# Editing a minibinder against a HicB-like antitoxin protein

The target is the HicB-like antitoxin of toxin-antitoxin system domain-containing protein from the Microgenomates group.

Target sequence: MKIAAPMTVKIMIDKRSKDAPFVAYTPELDVASCGPTEDKARQNLHEAIEIVLEEAERKGRLKELLEELGFQKKKGRLIPPRVTFETFLFPKIRLT

Starting binder sequence: MLFEKVSEILKEIEKAGKEDFKDIYDRVKELVKEFESSGLPPPERKPFLTVLKNLARFLEYYMEYGPESRAKKQIEVAVAHLKRLLRRREENQ

Predicted complex (target, then binder):
């Protein structure tokens, strides 16, 4: 496959997990993975994304999947949905 | 009941060979539907839905391409992820 698909990766840490404290998530495809280190979680996520895209393409359902998730195909490229980061202030919540 | 079904499926996956994955796959798909219709608050429902849907995809891929596929590793990773989610839920009680 020669189509570049830009994707966001969110890394989360679950300090209470001994085996797989790092979670990697891509909102563009709604795929999550985990691992014992950030690099392993990212690698696992990458492989998971490849499987999802390859299977969808092989089954002729790739366009349906990507459109449902907000992607558009233009001139042989995948345009991801817009992803933004918003800041919310939560009064009466302290993190310390 | 719903989270007990998740736990039971994970035990079955750990015991299963390739031949058993069709039944497990069908049950995971049903569990996804149960979570979707469950009435659980979104923060409790969404993490399980994401990983269960991933798991269903990897089980299907494994059945199609066999044990030497990348899907075997991803099934194990998804199982570990679901176990993590179940533990966090138990700790919050």
């Amino acid at each position: 496959m020669k189509i570049a698909a830009p994707m966001t990766v969110k890394i989360m840490i679950d300090k209470r997990s001994k085996d797989a404290p790092f979670v990697a998530y891509t909102p563009e495809l709604d795929v999550a993975s985990c691992g014992p280190t950030e690099d392993k979680a990212r690698q696992n996520l990458h492989e998971a994304i490849e499987i999802v895209l390859e299977e969808a393409e092989r089954k002729g359902r790739l366009k349906e999947l990507l459109e449902e998730l907000g992607f558009q195909k233009k001139k042989g490229r995948l345009i991801p949905p817009r992803v933004t980061f918003e800041t919310f202030l939560f009064p009466k919540i302290r993190l310390t | 009941m719903l989270f007990e079904k998740v736990s039971e499926i994970l035990k079955e996956i750990e015991k299963a060979g390739k031949e058993d994955f069709k039944d497990i796959y069908d049950r995971v798909k049903e569990l996804v539907k149960e979570f979707e219709s469950s009435g659980l608050p979104p923060p409790e429902r969404k993490p399980f839905l994401t990983v269960l849907k991933n798991l269903a995809r990897f089980l299907e891929y494994y059945m199609e391409y066999g044990p030497e596929s990348r899907a075997k590793k991803q099934i194990e990773v998804a199982v570990a992820h679901l176990k993590r989610l179940l533990r966090r839920r138990e700790e919050n009680q």

All structures and binding effects described here are computed, and none is measured.

## Mutant 1: N54→Q and Y65→E

Problem: Are N54→Q and Y65→E, in the binder's helix 3, a help, a hindrance, or neither for binding the target?

Solution: Neither, by prediction. The longer Q54 keeps a hydrogen bond to the target's backbone at A32 but loses the one at D30. E65 replaces tyrosine's packing and hydrogen bond to target R58 with a salt bridge. These trades may cancel, and the starting binder remains the best design so far.

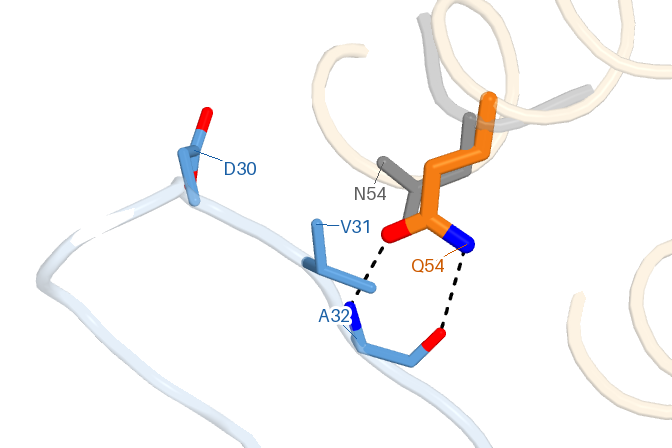
N54→Q beside target D30, V31 and A32, with the old side chain gray, the new one orange and the target's residues blue. These views use one predicted model apiece and draw its polar contacts as dashes; a bond that most other predictions lack is treated as absent in the text.

## Mutant 2: L40→I and L49→V

Problem: Do L40→I and L49→V weaken the interaction between the binder and the target?

Solution: No, the modelled interaction is essentially unaffected. Binder position 40 lies in a loop and 49 in helix 3, and neither has a lasting contact with the target before or after. Such mild hydrophobic swaps presumably matter little to the interface. They are not kept.

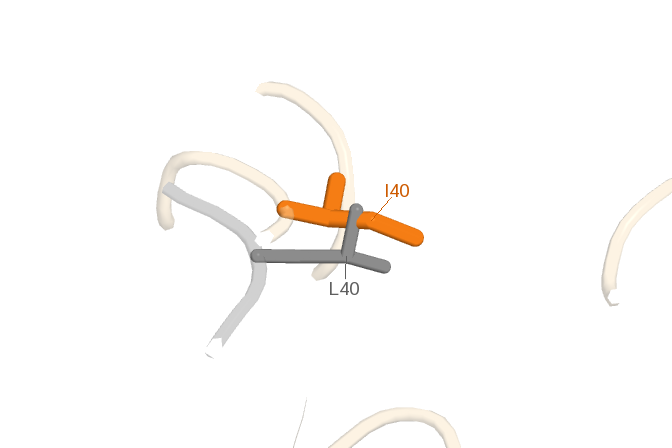
L40→I, with no target residue near enough to be drawn.

## Mutant 3: K46→Y and F58→Y

Problem: What consequence do K46→Y and F58→Y, both in helix 3, have for binding?

Solution: None; predicted binding is unchanged. Y46 gives up lysine's salt bridge to target D30, while Y58 rests against target A48 and I51 as phenylalanine does. Elsewhere, binder R57 gains a salt bridge to target E55, and binder Y61 a hydrogen bond to target E54, which may offset the loss. The starting binder stays.

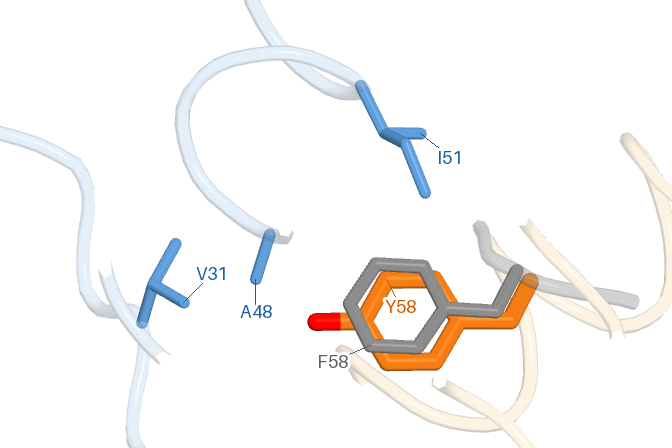
F58→Y with target V31, A48 and I51.

## Mutant 4: R70→K and Q74→N

Problem: What happens to binding when the binder carries R70→K and Q74→N in helix 4?

Solution: Binding is expected to stay level. K70 preserves the positive charge and the salt bridges to target E50 and E54. The shorter N74 leaves target A48 and the backbone of N44, instead hydrogen bonding to target E47 and touching I51. Similar chemistry seems to serve about equally here, and neither edit is retained.

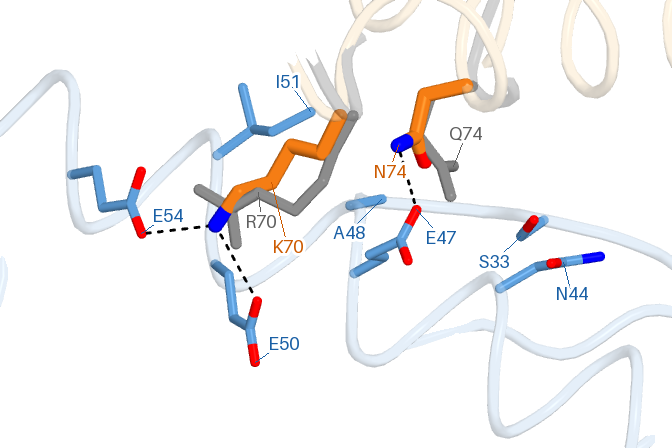
R70→K and Q74→N among target N44, E47, A48, E50, I51 and E54.

## Mutant 5: K73→R and H81→F

Problem: What is the verdict on K73→R and H81→F in helix 4: a help, a hindrance, or neither?

Solution: A help, according to the prediction. H81 touches target A32 and C34, whereas F81 also covers V23 and S33. A nonpolar ring plausibly suits this largely hydrophobic strand surface better than histidine does. R73 loses lysine's hydrogen bond to target N44, but keeps the salt bridge to target E47 and now lies against that residue. Neither edit can be credited alone, and both enter the best design so far.

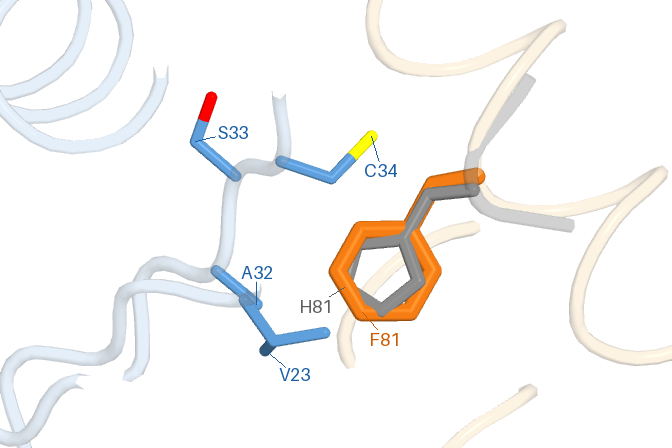
H81→F with target V23, A32, S33 and C34.

## Mutant 6: K46→H and Y61→F

Problem: Do K46→H and Y61→F, in helix 3, weaken the interaction with the target?

Solution: Yes, they weaken the predicted interaction. H46 only grazes target Y25 and D30, losing the salt bridge to D30. F61 still leans on target I51 and E55, but lacks the hydroxyl that bonds to target E54 in the best design so far. Losing these polar links together may be the cost, since mutant 3 tolerates losing the salt bridge while its Y61 bonds to target E54. Both edits are dropped.

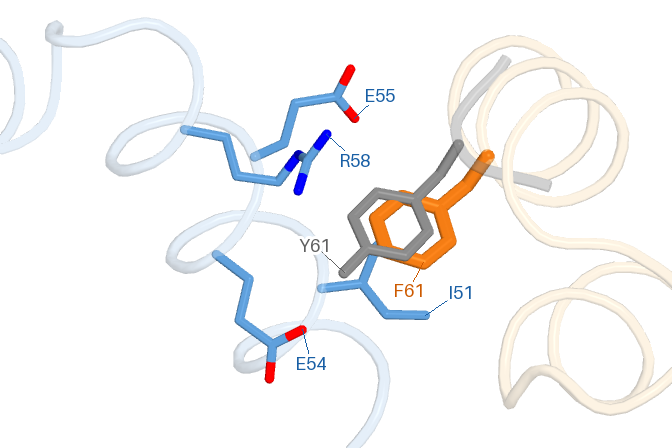
Y61→F with target I51, E54, E55 and R58.

## Mutant 7: E64→D and E91→K

Problem: What consequence do E64→D and E91→K have for binding to the target?

Solution: None; computed binding is unchanged. Either acid at position 64, in helix 3, merely brushes target K59. E91, in helix 4, has only a faint contact with target R16, and K91 has no settled partner. There seems to be little to lose at either site, and the edits are left behind.

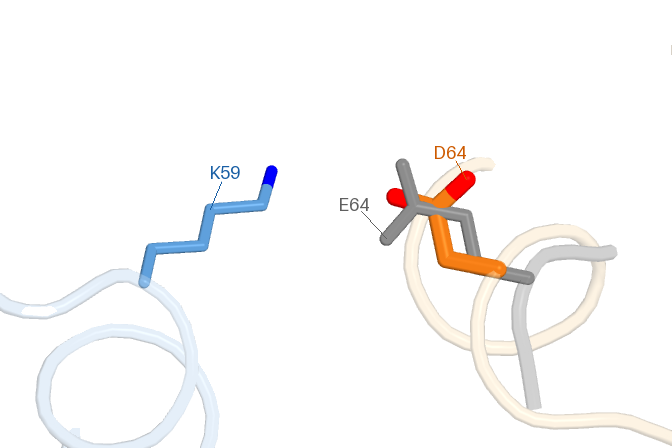
E64→D near target K59.

## Mutant 8: Y61→L and A71→N

Problem: What happens to binding when the binder carries Y61→L in helix 3 and A71→N in helix 4?

Solution: Predicted binding stays level. L61 still meets target E55 but loses target I51 and the hydrogen bond to E54, and binder E60 loses its salt bridge to target K59. N71, like alanine, hardly reaches target I51. The contacts do not explain why these losses are tolerated, but the result suggests that the Y61 hydroxyl is not essential by itself. Neither edit is kept.

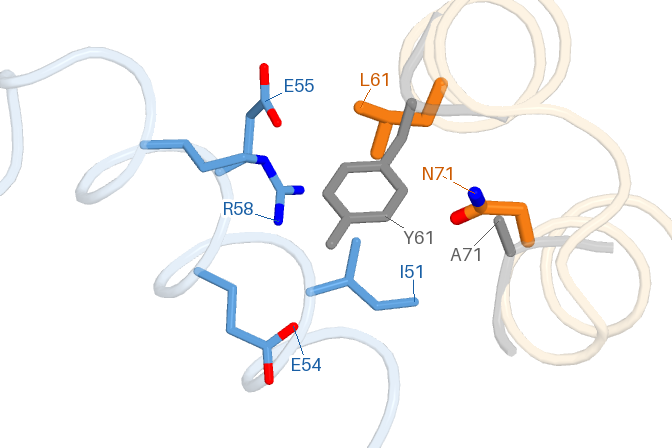
Y61→L and A71→N with target I51, E54, E55 and R58.

## Mutant 9: F58→L and R73→Y

Problem: Are F58→L in helix 3 and R73→Y in helix 4 a help, a hindrance, or neither?

Solution: A hindrance to predicted binding. The smaller L58 reaches target I51 but no longer A48. The uncharged Y73 hydrogen bonds to target N44 and forfeits the salt bridge to E47. Binder N54 also loses its hold on target V31 and the backbone of D30 and A32. Reduced packing, lost charge pairing or that wider loosening could each be responsible. The binder keeps F58 and R73.

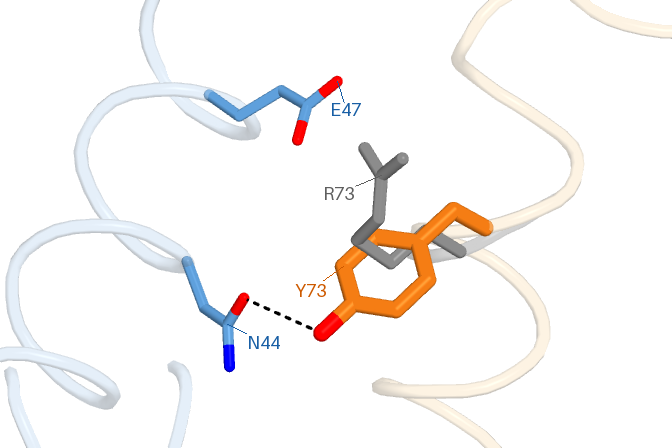
R73→Y with target N44 and E47.

## Mutant 10: R57→I and A80→V

Problem: Do R57→I in helix 3 and A80→V in helix 4 weaken the interaction?

Solution: No, the modelled interaction tightens. I57 gives up arginine's salt bridge to target E55 and nestles against both V52 and E55. V80 lightly touches target A20 and C34, where alanine has no lasting contact. Binder E60 and E64 also gain salt bridges to target R58. A compact hydrophobic side chain may suit the surface around target V52, though its share cannot be separated from the other changes. Both edits join R73 and F81 in the best design so far.

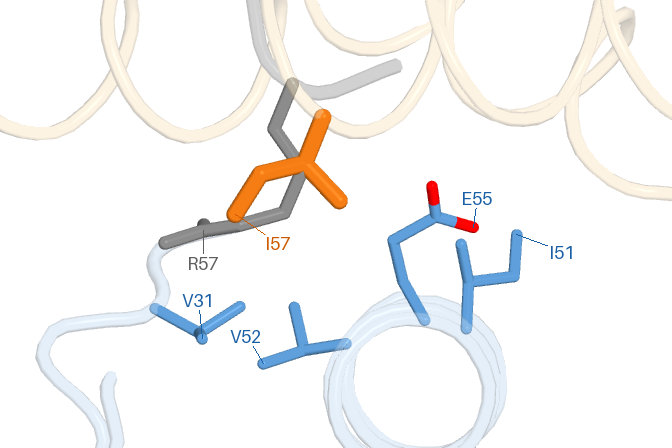
R57→I with target V31, I51, V52 and E55.

## Mutant 11: A71→W and E91→I

Problem: What consequence do A71→W and E91→I, both in helix 4, have for binding?

Solution: Predicted binding becomes weaker. W71 presses against target I51, while I91, like glutamate, only skims target R16. Binder I57 loses target V52, binder E60 loses its salt bridge to target R58, and binder Y61 moves its hydrogen bond from target E54 to R58. The bulky tryptophan may disturb the neighbouring contacts, although it is not tested alone. Both edits are discarded.

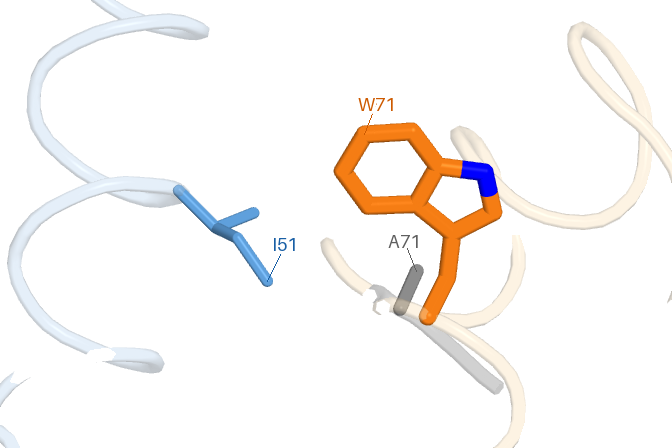
A71→W beside target I51.

## Mutant 12: E64→D and E76→N

Problem: What happens to binding when the binder carries E64→D and E76→N?

Solution: Binding is expected to stay about level. D64 keeps the packing and salt bridge with target R58, though its charge now sits near the likewise negative target E55, and binder E60 loses its bridge to R58. Position 76, in helix 4, does not engage the target in either form. The shorter acid appears adequate, but neither edit is adopted.

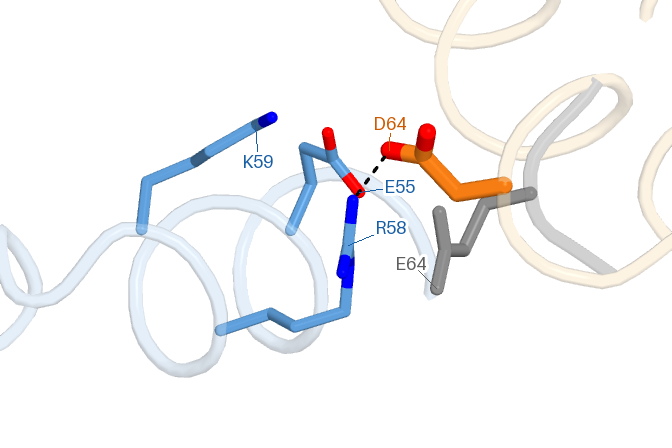
E64→D with target E55, R58 and K59.

## Mutant 13: A71→V and V80→R

Problem: What is the verdict on A71→V and V80→R in helix 4: a help, a hindrance, or neither?

Solution: Neither, really, in the prediction. V71 settles against target I51, and the long, positive R80 forms a salt bridge with target D19. Meanwhile, binder E60 and E64 lose their bridges to target R58, with E64 turning to target K59. The gains and losses may balance, and the best design so far is unchanged.

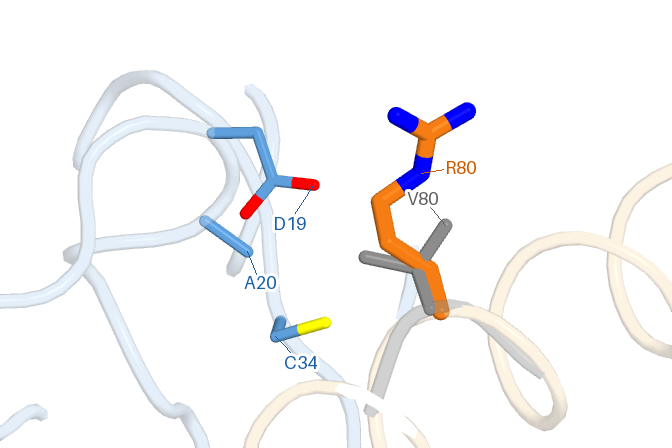
V80→R with target D19, A20 and C34.

## Mutant 14: T50→N and F81→I

Problem: Do T50→N in helix 3 and F81→I in helix 4 weaken the interaction?

Solution: Yes, the predicted interaction is far weaker. N50 still touches target D30 but lacks threonine's hydrogen bond to it. I81 retains target A32 and S33 while losing V23 and C34. In addition, binder K46 loses its salt bridge to target D30, and binder N54 lets go of target V31 and the A32 backbone. Both edits face the target's strands, so loosening that region from both helices may explain the large drop. Their separate effects are unknown, and neither is kept.

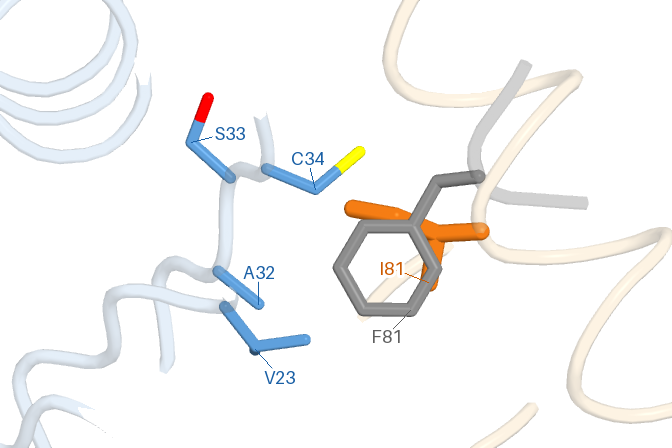
F81→I with target V23, A32, S33 and C34.

## Mutant 15: R73→K and V77→I

Problem: What consequence do R73→K and V77→I, in helix 4, have for binding?

Solution: None; modelled binding is essentially unchanged. K73 keeps the salt bridge to target E47 and regains its hydrogen bond to target N44, against which the larger I77 now rests. Either positive residue seems to serve at 73. This hints that F81 matters more in mutant 5, though the edit at 77 clouds the comparison. R73 and V77 stay.

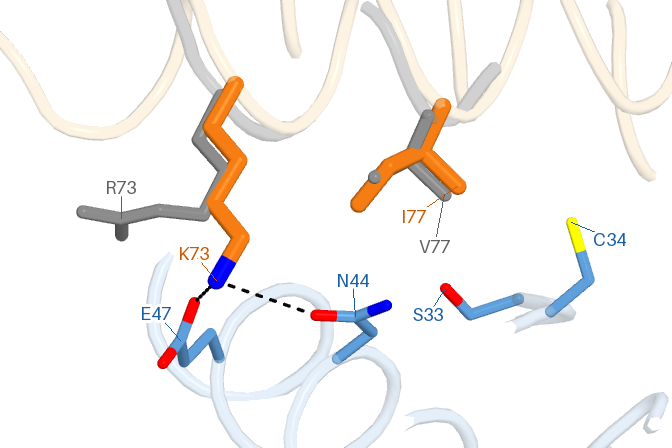
R73→K and V77→I with target S33, C34, N44 and E47.

## Mutant 16: E64→V and E91→N

Problem: What happens to binding when the binder carries E64→V in helix 3 and E91→N in helix 4?

Solution: Computed binding stays level. V64 lies against target R58 without a salt bridge, and N91 loses a marginal contact with target R16. Negative charge appears dispensable at both binder positions. Neither edit is carried forward.

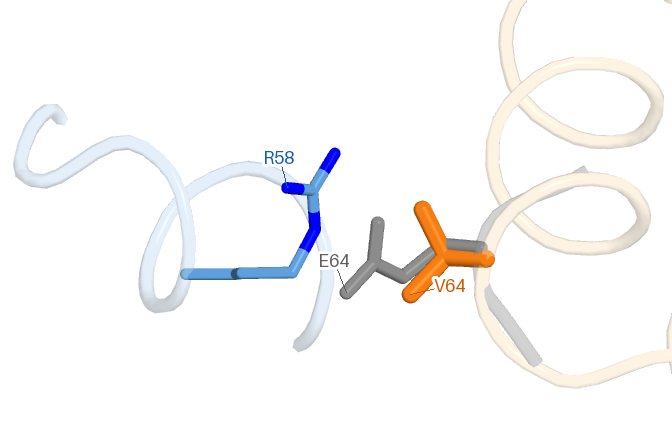
E64→V beside target R58.

## The resulting design

The best design overall carries R57→I, K73→R, A80→V and H81→F, from mutants 5 and 10. It is predicted to bind better than the starting binder, and its interface is modelled with confidence.

Final binder sequence: MLFEKVSEILKEIEKAGKEDFKDIYDRVKELVKEFESSGLPPPERKPFLTVLKNLAIFLEYYMEYGPESRAKRQIEVAVVFLKRLLRRREENQ

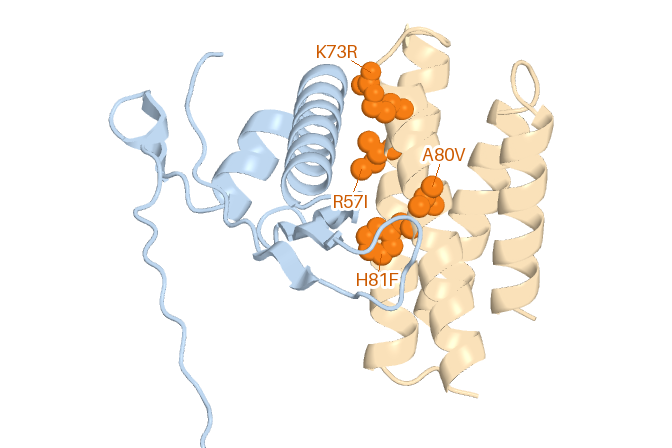
The whole final complex, with the target pale blue, the binder pale orange and the side chains that differ from the start as orange spheres.

## What does this target want from a binder?

Along the target's strands, the predictions favor an aromatic, nonpolar side chain at binder position 81, covering target V23, A32, S33 and C34. They also favor polar partners nearby: binder T50 and K46 for target D30, and binder N54 for the target's backbone.

Along the target's helix, they favor hydrophobic packing, with binder F58 on target A48 and I51, and binder I57, introduced together with V80, on target V52. Tyrosine is also tolerated at 58. Around this patch, arginine or lysine at binder positions 70 and 73 complements target E47, E50 and E54. Binder positions 64 and 91 accept several kinds of side chain, and a new salt bridge does not guarantee stronger predicted binding.

The changes to avoid are known only as pairs. The predictions weigh most heavily against T50→N with F81→I. They also disfavor shrinking F58 while removing the charge at 73, stripping the polar links of K46 and Y61 together, and placing a bulky tryptophan at 71 along with E91→I.